# Side-chain swaps in a minibinder for a Fusobacterium acetyltransferase

The site on this Fusobacterium spermine/spermidine acetyltransferase posed a mixed chemical problem. Its helices displayed tyrosines and isoleucines, while neighbouring loops carried an arginine and a run of acidic residues. A binder lying across it had to contend with both oily surfaces, which favor being covered, and charged groups, which give up their water reluctantly unless offered a partner.

All structures and outcomes here were computed rather than measured, and real binding may differ.

Target sequence: MSESNQVITLREINEDNYDECIKLEVNEEQSAFVASNIYSIAQAYIYRETVKLFGIYAEEMLIGFVMLNMEKDKDEYWICRFMIDRNYQKRGYGKKAMKEIIDFFRKEKIRKINLSFEPENILAMKLYSACGFKETGEMDEDGEIIMEMRI

Starting binder, a helical design of 65 residues: MSVKERLYDAVALYLRDPAAFARELRAAQPGLSEEAVRRVIDEIKRSARRLLDDPEFERRFRGRR

Predicted structure:
Amino acid sequence: MSESNQVITLREINEDNYDECIKLEVNEEQSAFVASNIYSIAQAYIYRETVKLFGIYAEEMLIGFVMLNMEKDKDEYWICRFMIDRNYQKRGYGKKAMKEIIDFFRKEKIRKINLSFEPENILAMKLYSACGFKETGEMDEDGEIIMEMRI
Amino acid sequence: MSVKERLYDAVALYLRDPAAFARELRAAQPGLSEEAVRRVIDEIKRSARRLLDDPEFERRFRGRR
Repeated sequence: MSESNQVITLREINEDNYDECIKLEVNEEQSAFVASNIYSIAQAYIYRETVKLFGIYAEEMLIGFVMLNMEKDKDEYWICRFMIDRNYQKRGYGKKAMKEIIDFFRKEKIRKINLSFEPENILAMKLYSACGFKETGEMDEDGEIIMEMRI
Repeated sequence: MSVKERLYDAVALYLRDPAAFARELRAAQPGLSEEAVRRVIDEIKRSARRLLDDPEFERRFRGRR
């Protein structure tokens, strides 16, 4: 795993980065596992009471995108969508970005984070395990593996 | 509110008062251009149409991926 001295930050979607966020793409092999960013932006509007979107930056470079669902009334917190652009993959950015997302939840005093992914997505399994997520033993109704992390 | 109600309400608002839709969208996602607003409503319309064709779509729209 290569290391980077670059600072990773999460920034809200706005007029300055919206078009760049939409243009982010995963590798073609991964495209079946990750919804488009425009679809995620539409979801965020529909569920705007609980959904948060961020661009992921390495210094001033937009490298990825994340969608969170924070349902405080149900005490349910999910990383619903997470992607690193294909041009920035395999540089350790995925793990660093996940650490920033986990820190965001920790600052919000949240104690458990959930996510899910298709069993065929081996790269996601490896990344989330390396970040400290553990399988719950459950799958969701679509057959995705559910992982959680206590923080 | 259900996924269906939310999607159809958004489409109905856009058809009735596009400026109000844009203001509401920008309250949630500030600074979106006119083009970005159009792309979001187009995606909402596509999702609303999928509810007619796919009984599992509501669950998947609310899913965690």

Each candidate was made from the current lead, meaning the best design up to that point, and compared with it.

## Ala28Leu

Versus the starting design, the Ala28Leu candidate was predicted to be about an equally good binder. In the binder's second helix, Ala28 had rested against target Arg48, and the longer leucine reached target Tyr45 as well. Nearby, binder Gln29 traded its hydrogen bond to the backbone of target Ile41 for contact with target Ile13, and binder Pro30 gained a backbone hydrogen bond with target Glu15. Gains and losses may have cancelled, and the swap was set aside.

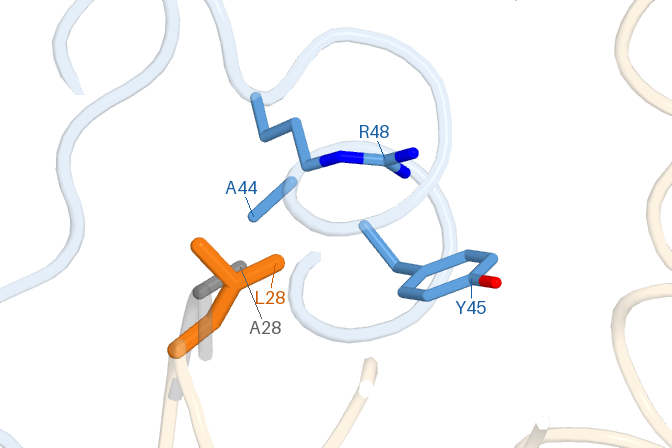
Ala28Leu, with the old side chain in gray, the new one in orange, and target Ala44, Tyr45 and Arg48 in blue. Here and below, any dashes link polar atoms that lie close in one sampled model; some don't hold up in repeat predictions, and the text doesn't count them.

## Phe57Gln

Phe57Gln was expected to make the binder less potent than the current lead. Phe57, in the binder's fourth helix, had only grazed target Tyr39, yet with glutamine the complex could not be modelled reliably. So faint a contact hardly explained the loss, although the ring may have helped to hold its own helix in place. Phenylalanine stayed.

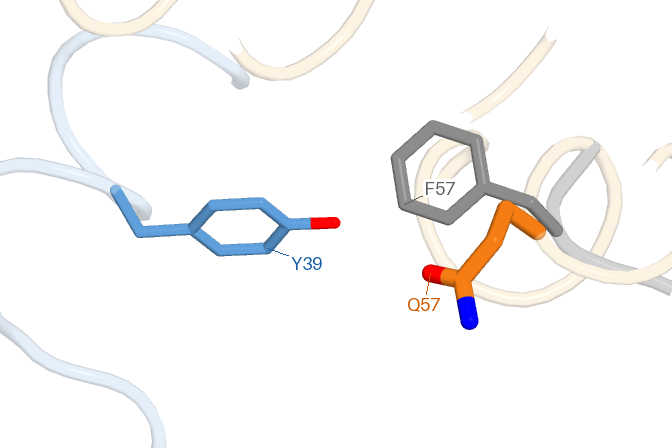
Phe57Gln beside target Tyr39.

## Arg39His/Glu43Asp

Arg39His/Glu43Asp registered as a predicted regression from the current lead. In the binder's third helix, Arg39 had leaned on target Ile22, and Glu43 on target Ile38, Tyr39 and Ala42. Long charged side chains can cover nonpolar surface with their carbon stems, and the shorter replacements may have lacked that reach. The candidate had no dependable placement on the target and was dropped, with neither swap singled out as the cause.

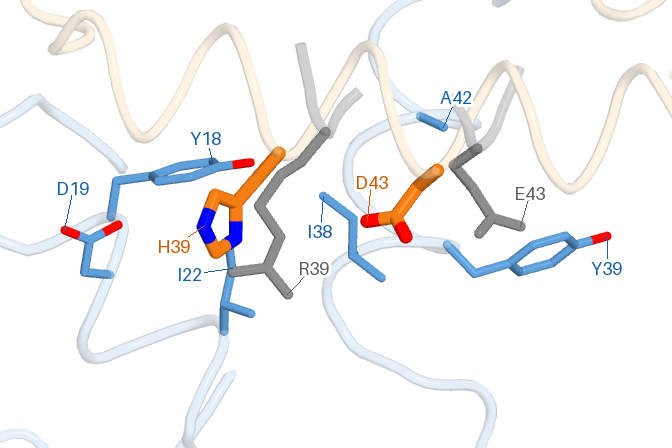
Arg39His/Glu43Asp laid onto the earlier design's pose, with target Ile22, Ile38, Tyr39 and Ala42.

## Glu43Lys

For the Glu43Lys candidate, predicted binding deteriorated sharply, and no convincing bound arrangement emerged. Lysine had the length to replace glutamate against target Ile38, Tyr39 and Ala42, so reach alone seemed insufficient. Those residues lay near the start of a target helix, where negative charge is generally favored, which may be why reversing the charge fared so badly. The binder kept Glu43.

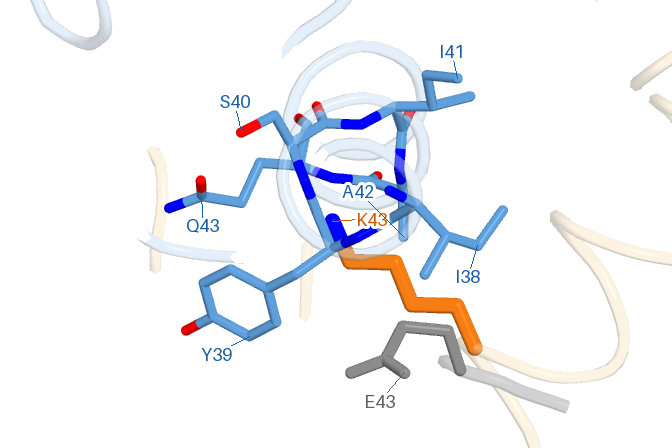
Glu43Lys superimposed on the earlier design's pose, beside target residues Ile38 through Gln43.

## Leu32Phe/Ala36Glu

Against the current lead, Leu32Phe/Ala36Glu was modelled as the weaker binder. Binder Leu32, in a loop, and Ala36, in the third helix, had both touched target Tyr18, with the alanine's backbone also hydrogen bonding to it. The swaps brought extra bulk and a charge to the same tyrosine, and the binder's position became uncertain. This candidate alone could not separate the two effects, and it was discarded.

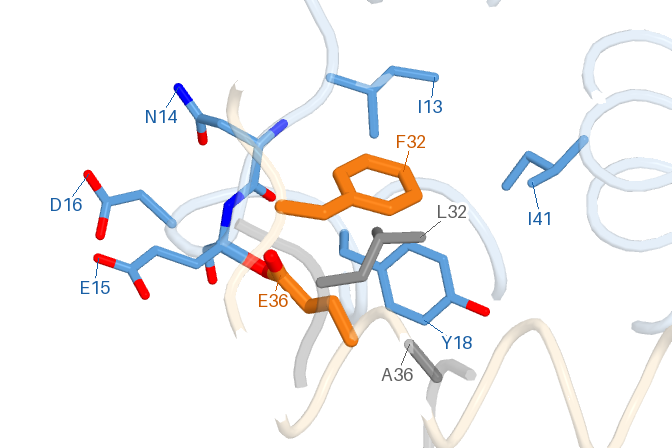
Leu32Phe/Ala36Glu near target Ile13, Glu15, Tyr18 and Ile41.

## Arg60Gly

Arg60Gly was predicted to leave the binder less potent than the current lead. Binder Arg60 had made only glancing contact with target Asp142, but without it no trustworthy complex was obtained. The flexibility of glycine may have loosened the fourth helix, and losing a positive charge near the target's acidic loop may also have mattered. Arginine was retained.

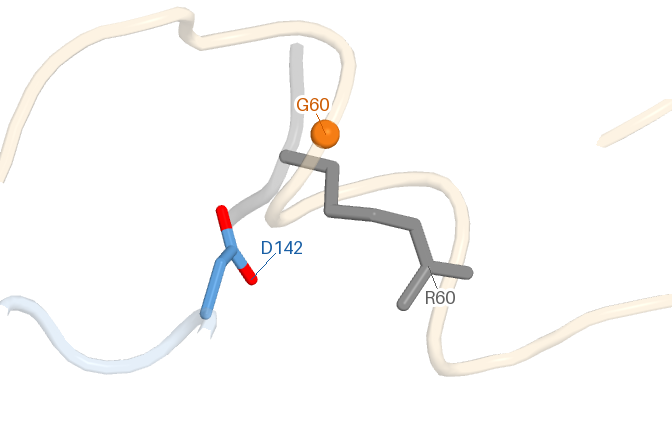
Arg60Gly next to target Asp142.

## Gly63Leu

Gly63Leu came out as a computed improvement on the current lead. Gly63, in the binder's tail, had made no consistent contact, whereas leucine settled against target Tyr47 and Asn69. Binder Arg62 also gained a salt bridge to target Glu141 and no longer sat close to the like-charged target Lys74, although binder Arg65 lost its backbone hydrogen bond to target Arg81 and its packing against target Glu144. Covering more surface with a less flexible tail plausibly outweighed those losses. This candidate became the current lead.

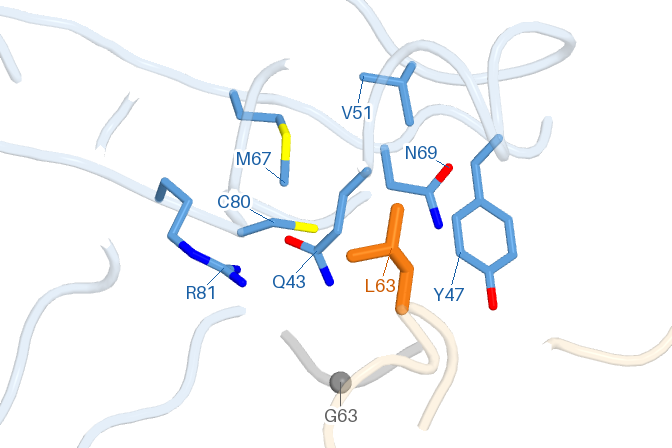
Gly63Leu among target Tyr47, Met67, Asn69 and Cys80.

## Arg6Ile

With Arg6Ile, modelled binding fell steeply. From the binder's first helix, Arg6 had lain along target Ile46 and Tyr47 while hydrogen bonding to the backbone of that isoleucine. The short, branched replacement offered neither the reach nor a side-chain hydrogen bond donor, which probably explained why the candidate could not be placed with confidence. The swap was rejected.

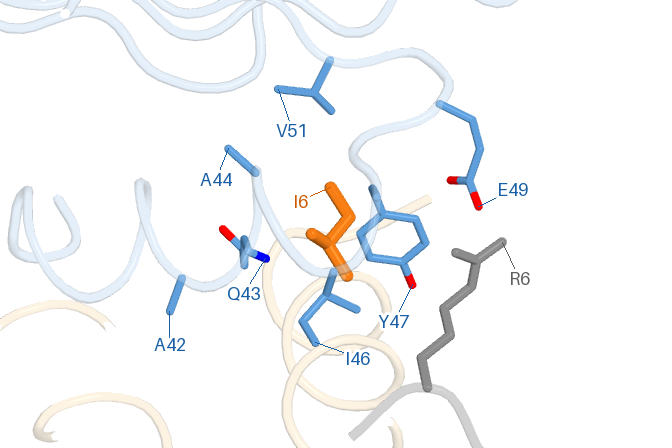
Arg6Ile laid onto the earlier design's pose, near target Ile46, Tyr47 and Glu49.

## Ala36Glu

Compared with the current lead, Ala36Glu alone was predicted to be the weaker binder. Glutamate touched target Tyr18 as alanine had, and binder Arg64 even gained salt bridges to target Asp140 and Glu144, so the contacts did not account for the decline. One possibility was that a new negative charge sat poorly near target Glu15 and Asp19. Alanine stayed.

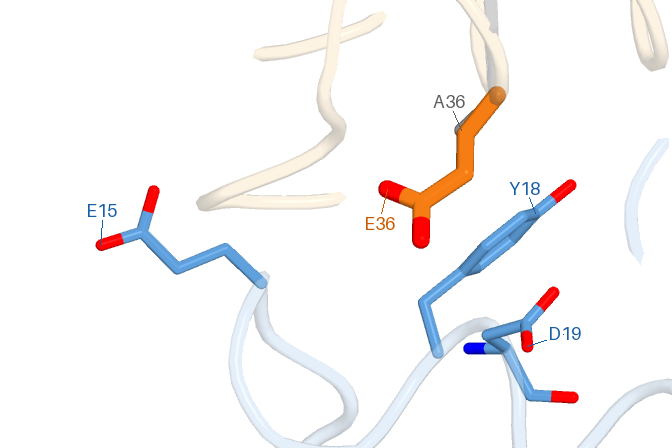
Ala36Glu with target Glu15, Tyr18 and Asp19.

## Glu24Tyr/Arg59Tyr

Glu24Tyr/Arg59Tyr was expected to render the binder far less potent than the current lead. Binder Glu24, in the second helix, had made a hydrogen bond to target Tyr45 and a salt bridge to target Arg48. Binder Arg59, in the fourth, had lain against target Glu141 and paired with target Asp142. Bulky neutral rings could reproduce neither charge pair, and no reliable complex was found. Either swap or both could have been responsible, and neither was kept.

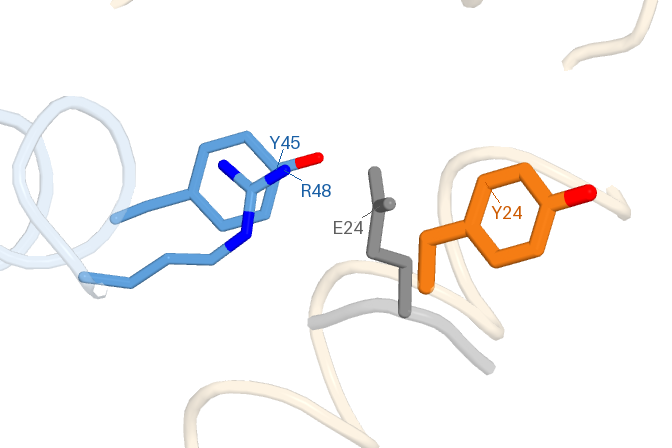
The Glu24Tyr swap beside target Tyr45 and Arg48.

## Leu32Phe

Leu32Phe alone amounted to no clear predicted change from the current lead. Leucine had touched target Tyr18, and the larger ring extended to target Ile13 and Ile41 too, but binder Gln29 lost its hydrogen bond to the target backbone at Ile41. The exchange appeared roughly even, and leucine stayed. Taken separately, the swaps suggested that Ala36Glu had been the liability in the earlier Leu32Phe/Ala36Glu pair.

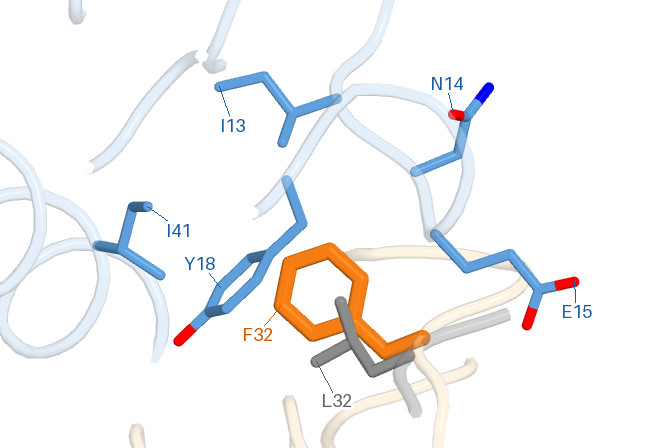
Leu32Phe with target Ile13, Tyr18 and Ile41.

## Ala28Leu/Gln29Leu

For Ala28Leu/Gln29Leu, predicted binding improved greatly. Binder position 28 left target Arg48 and met target Ala44, Tyr45 and Leu53. In the adjoining loop, position 29 gave up its hydrogen bond to the backbone of target Ile41 for nonpolar contact with target Ile13. Binder Ala10, Pro30 and Val40 also came against target Tyr45, Asn14 and Tyr18, respectively.

The neighbouring leucines seemed to seat the binder more fully on a hydrophobic patch. Ala28Leu had been neutral in the starting design, but Gln29Leu was never tried alone, so the gain could have come from Leu29 or from the combination. Both swaps joined Gly63Leu in the current lead.

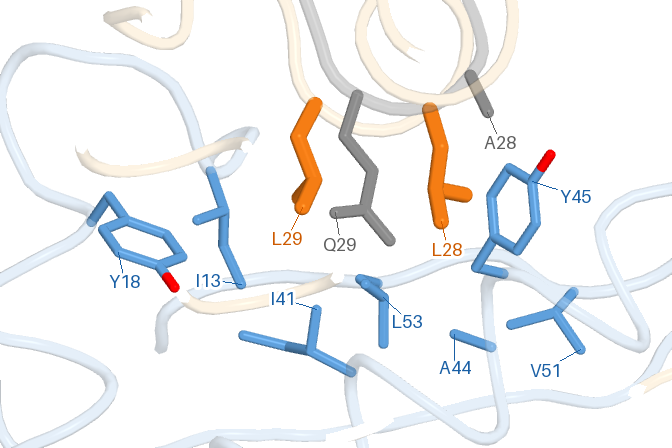
Ala28Leu/Gln29Leu among target Ile13, Ile41, Ala44, Tyr45 and Leu53.

## Glu24Asn

Versus the current lead, Glu24Asn was computed to be the stronger binder. Asparagine kept the hydrogen bond and packing with target Tyr45, and lay against target Arg48 without the former salt bridge. Binder Leu29 meanwhile extended its contacts to target Tyr18 and Ile41. Exposed salt bridges often contribute little because water competes for both partners, and the shorter, neutral side chain may have let the nearby hydrophobic surfaces fit better. The swap was carried forward.

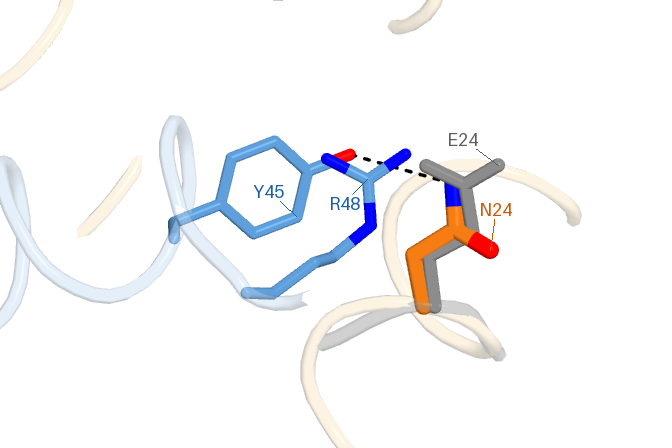
Glu24Asn beside target Tyr45 and Arg48.

## Ser33Val

Ser33Val was expected to leave the binder about as potent as the current lead. This binder loop position hydrogen bonded to target Glu15 through its backbone, so valine preserved the bond. Valine and binder Leu32 also came to rest on that glutamate, and binder Ala36 gained a backbone hydrogen bond to target Tyr18. The added contacts brought no evident benefit, and serine stayed.

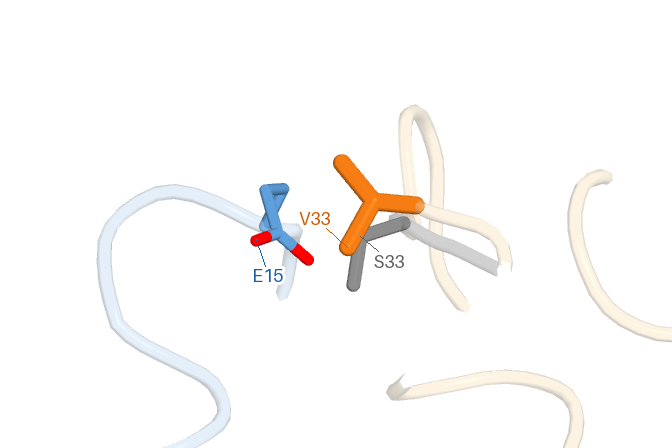
Ser33Val next to target Glu15.

## Leu28Val

Leu28Val marked a predicted step back from the current lead. Leucine had reached target Ala44 and Leu53, whereas valine touched only target Arg48, as the original alanine had. New salt bridges from binder Arg64 to target Asp140 and Glu144 did not make up the difference. With binder Leu29 in place, the longer side chain apparently mattered, and valine's poorer fit to a helix may have added to the cost. Leucine was kept.

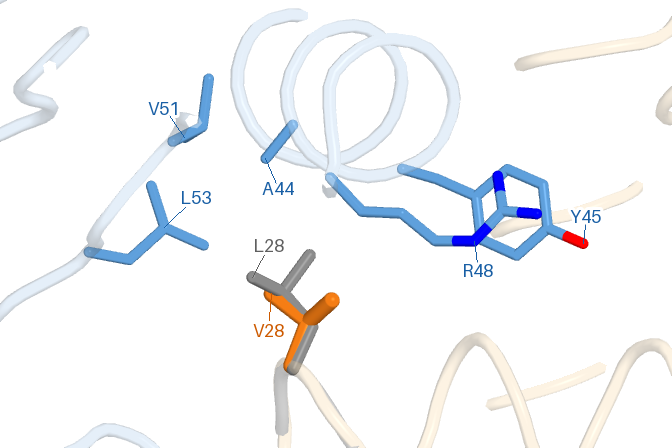
Leu28Val with target Ala44, Tyr45, Arg48 and Leu53.

## Arg50Ala

For Arg50Ala, modelled binding persisted essentially unchanged. Arg50, in the binder's third helix, had merely brushed target Tyr39, and alanine made no lasting contact. A helix-friendly replacement at the edge of the interface probably had little to disturb. The current lead stood.

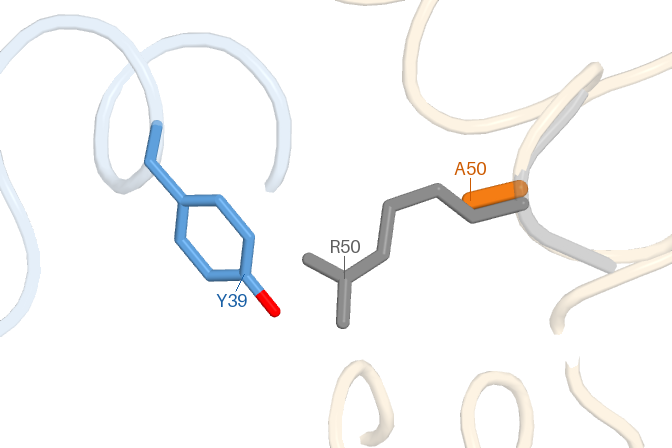
Arg50Ala near target Tyr39.

## Arg65Ala

Beside the current lead, Arg65Ala was predicted to be a roughly equal binder. The binder's terminal arginine had formed salt bridges with target Asp142 and Glu144 and a backbone hydrogen bond to target Arg81. Alanine only skimmed target Asn69, Glu71, Glu76 and Trp78. However, binder Arg64 picked up salt bridges to target Asp140 and Asp142 and a backbone hydrogen bond to target Asn69, suggesting that one arginine could cover for another in a mobile tail. The swap was not adopted.

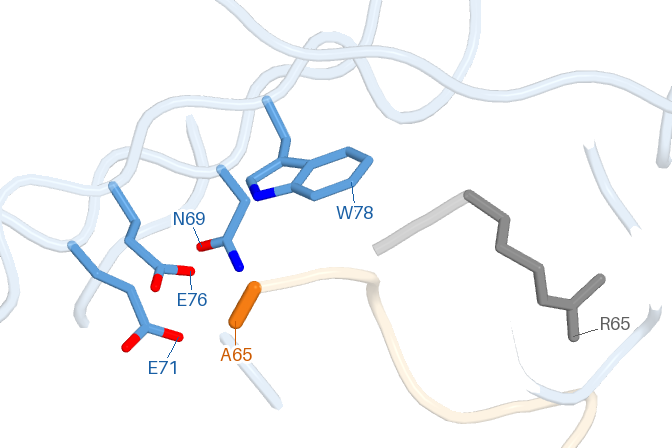
Arg65Ala, with the old binder laid onto the new pose, near target Asn69, Glu71, Glu76 and Trp78.

## Glu24Asn/Ala28Leu/Gln29Leu/Gly63Leu

The best design overall carried Glu24Asn/Ala28Leu/Gln29Leu/Gly63Leu. It was predicted to bind far better than the start, and its interface was modelled with confidence.

Final sequence: MSVKERLYDAVALYLRDPAAFARNLRALLPGLSEEAVRRVIDEIKRSARRLLDDPEFERRFRLRR

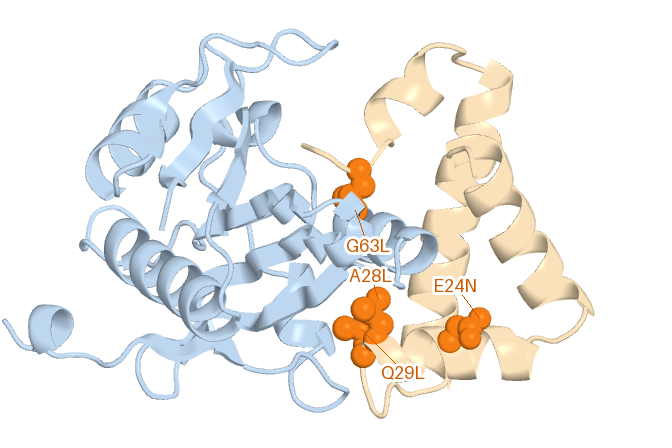
The whole final complex, with the target in pale blue, the binder in pale orange, and the side chains that differ from the start as orange spheres.

## What this target wanted from a binder

The predictions favored leucines together at binder positions 28 and 29, covering target Ile13, Tyr18, Ile41, Ala44 and Leu53, and another at position 63, against target Tyr47, Met67, Asn69 and Cys80. At binder position 24 they preferred a compact, neutral hydrogen bonding partner for target Tyr45. They also favored keeping binder Arg6 at target Ile46 and Tyr47, Glu43 at target Ile38, Tyr39 and Ala42, and the aromatic Phe57. Binder Phe61 lay on the same target helix but was never varied. Arginines near the binder's end complemented the target's acidic loop, although binder Arg65 was individually dispensable.

The predictions disfavored isoleucine at binder position 6, valine at 28, an acid at 36, lysine at 43, glutamine at 57 and glycine at 60. Shortening positions 39 and 43 together also fared poorly, as did paired tyrosines at 24 and 59. Swaps at 32, 33 and 50 made little difference, even where they added contacts. Overall, the favored binder covered more of the target's nonpolar surface while keeping its long, charged anchors at positions 6 and 43.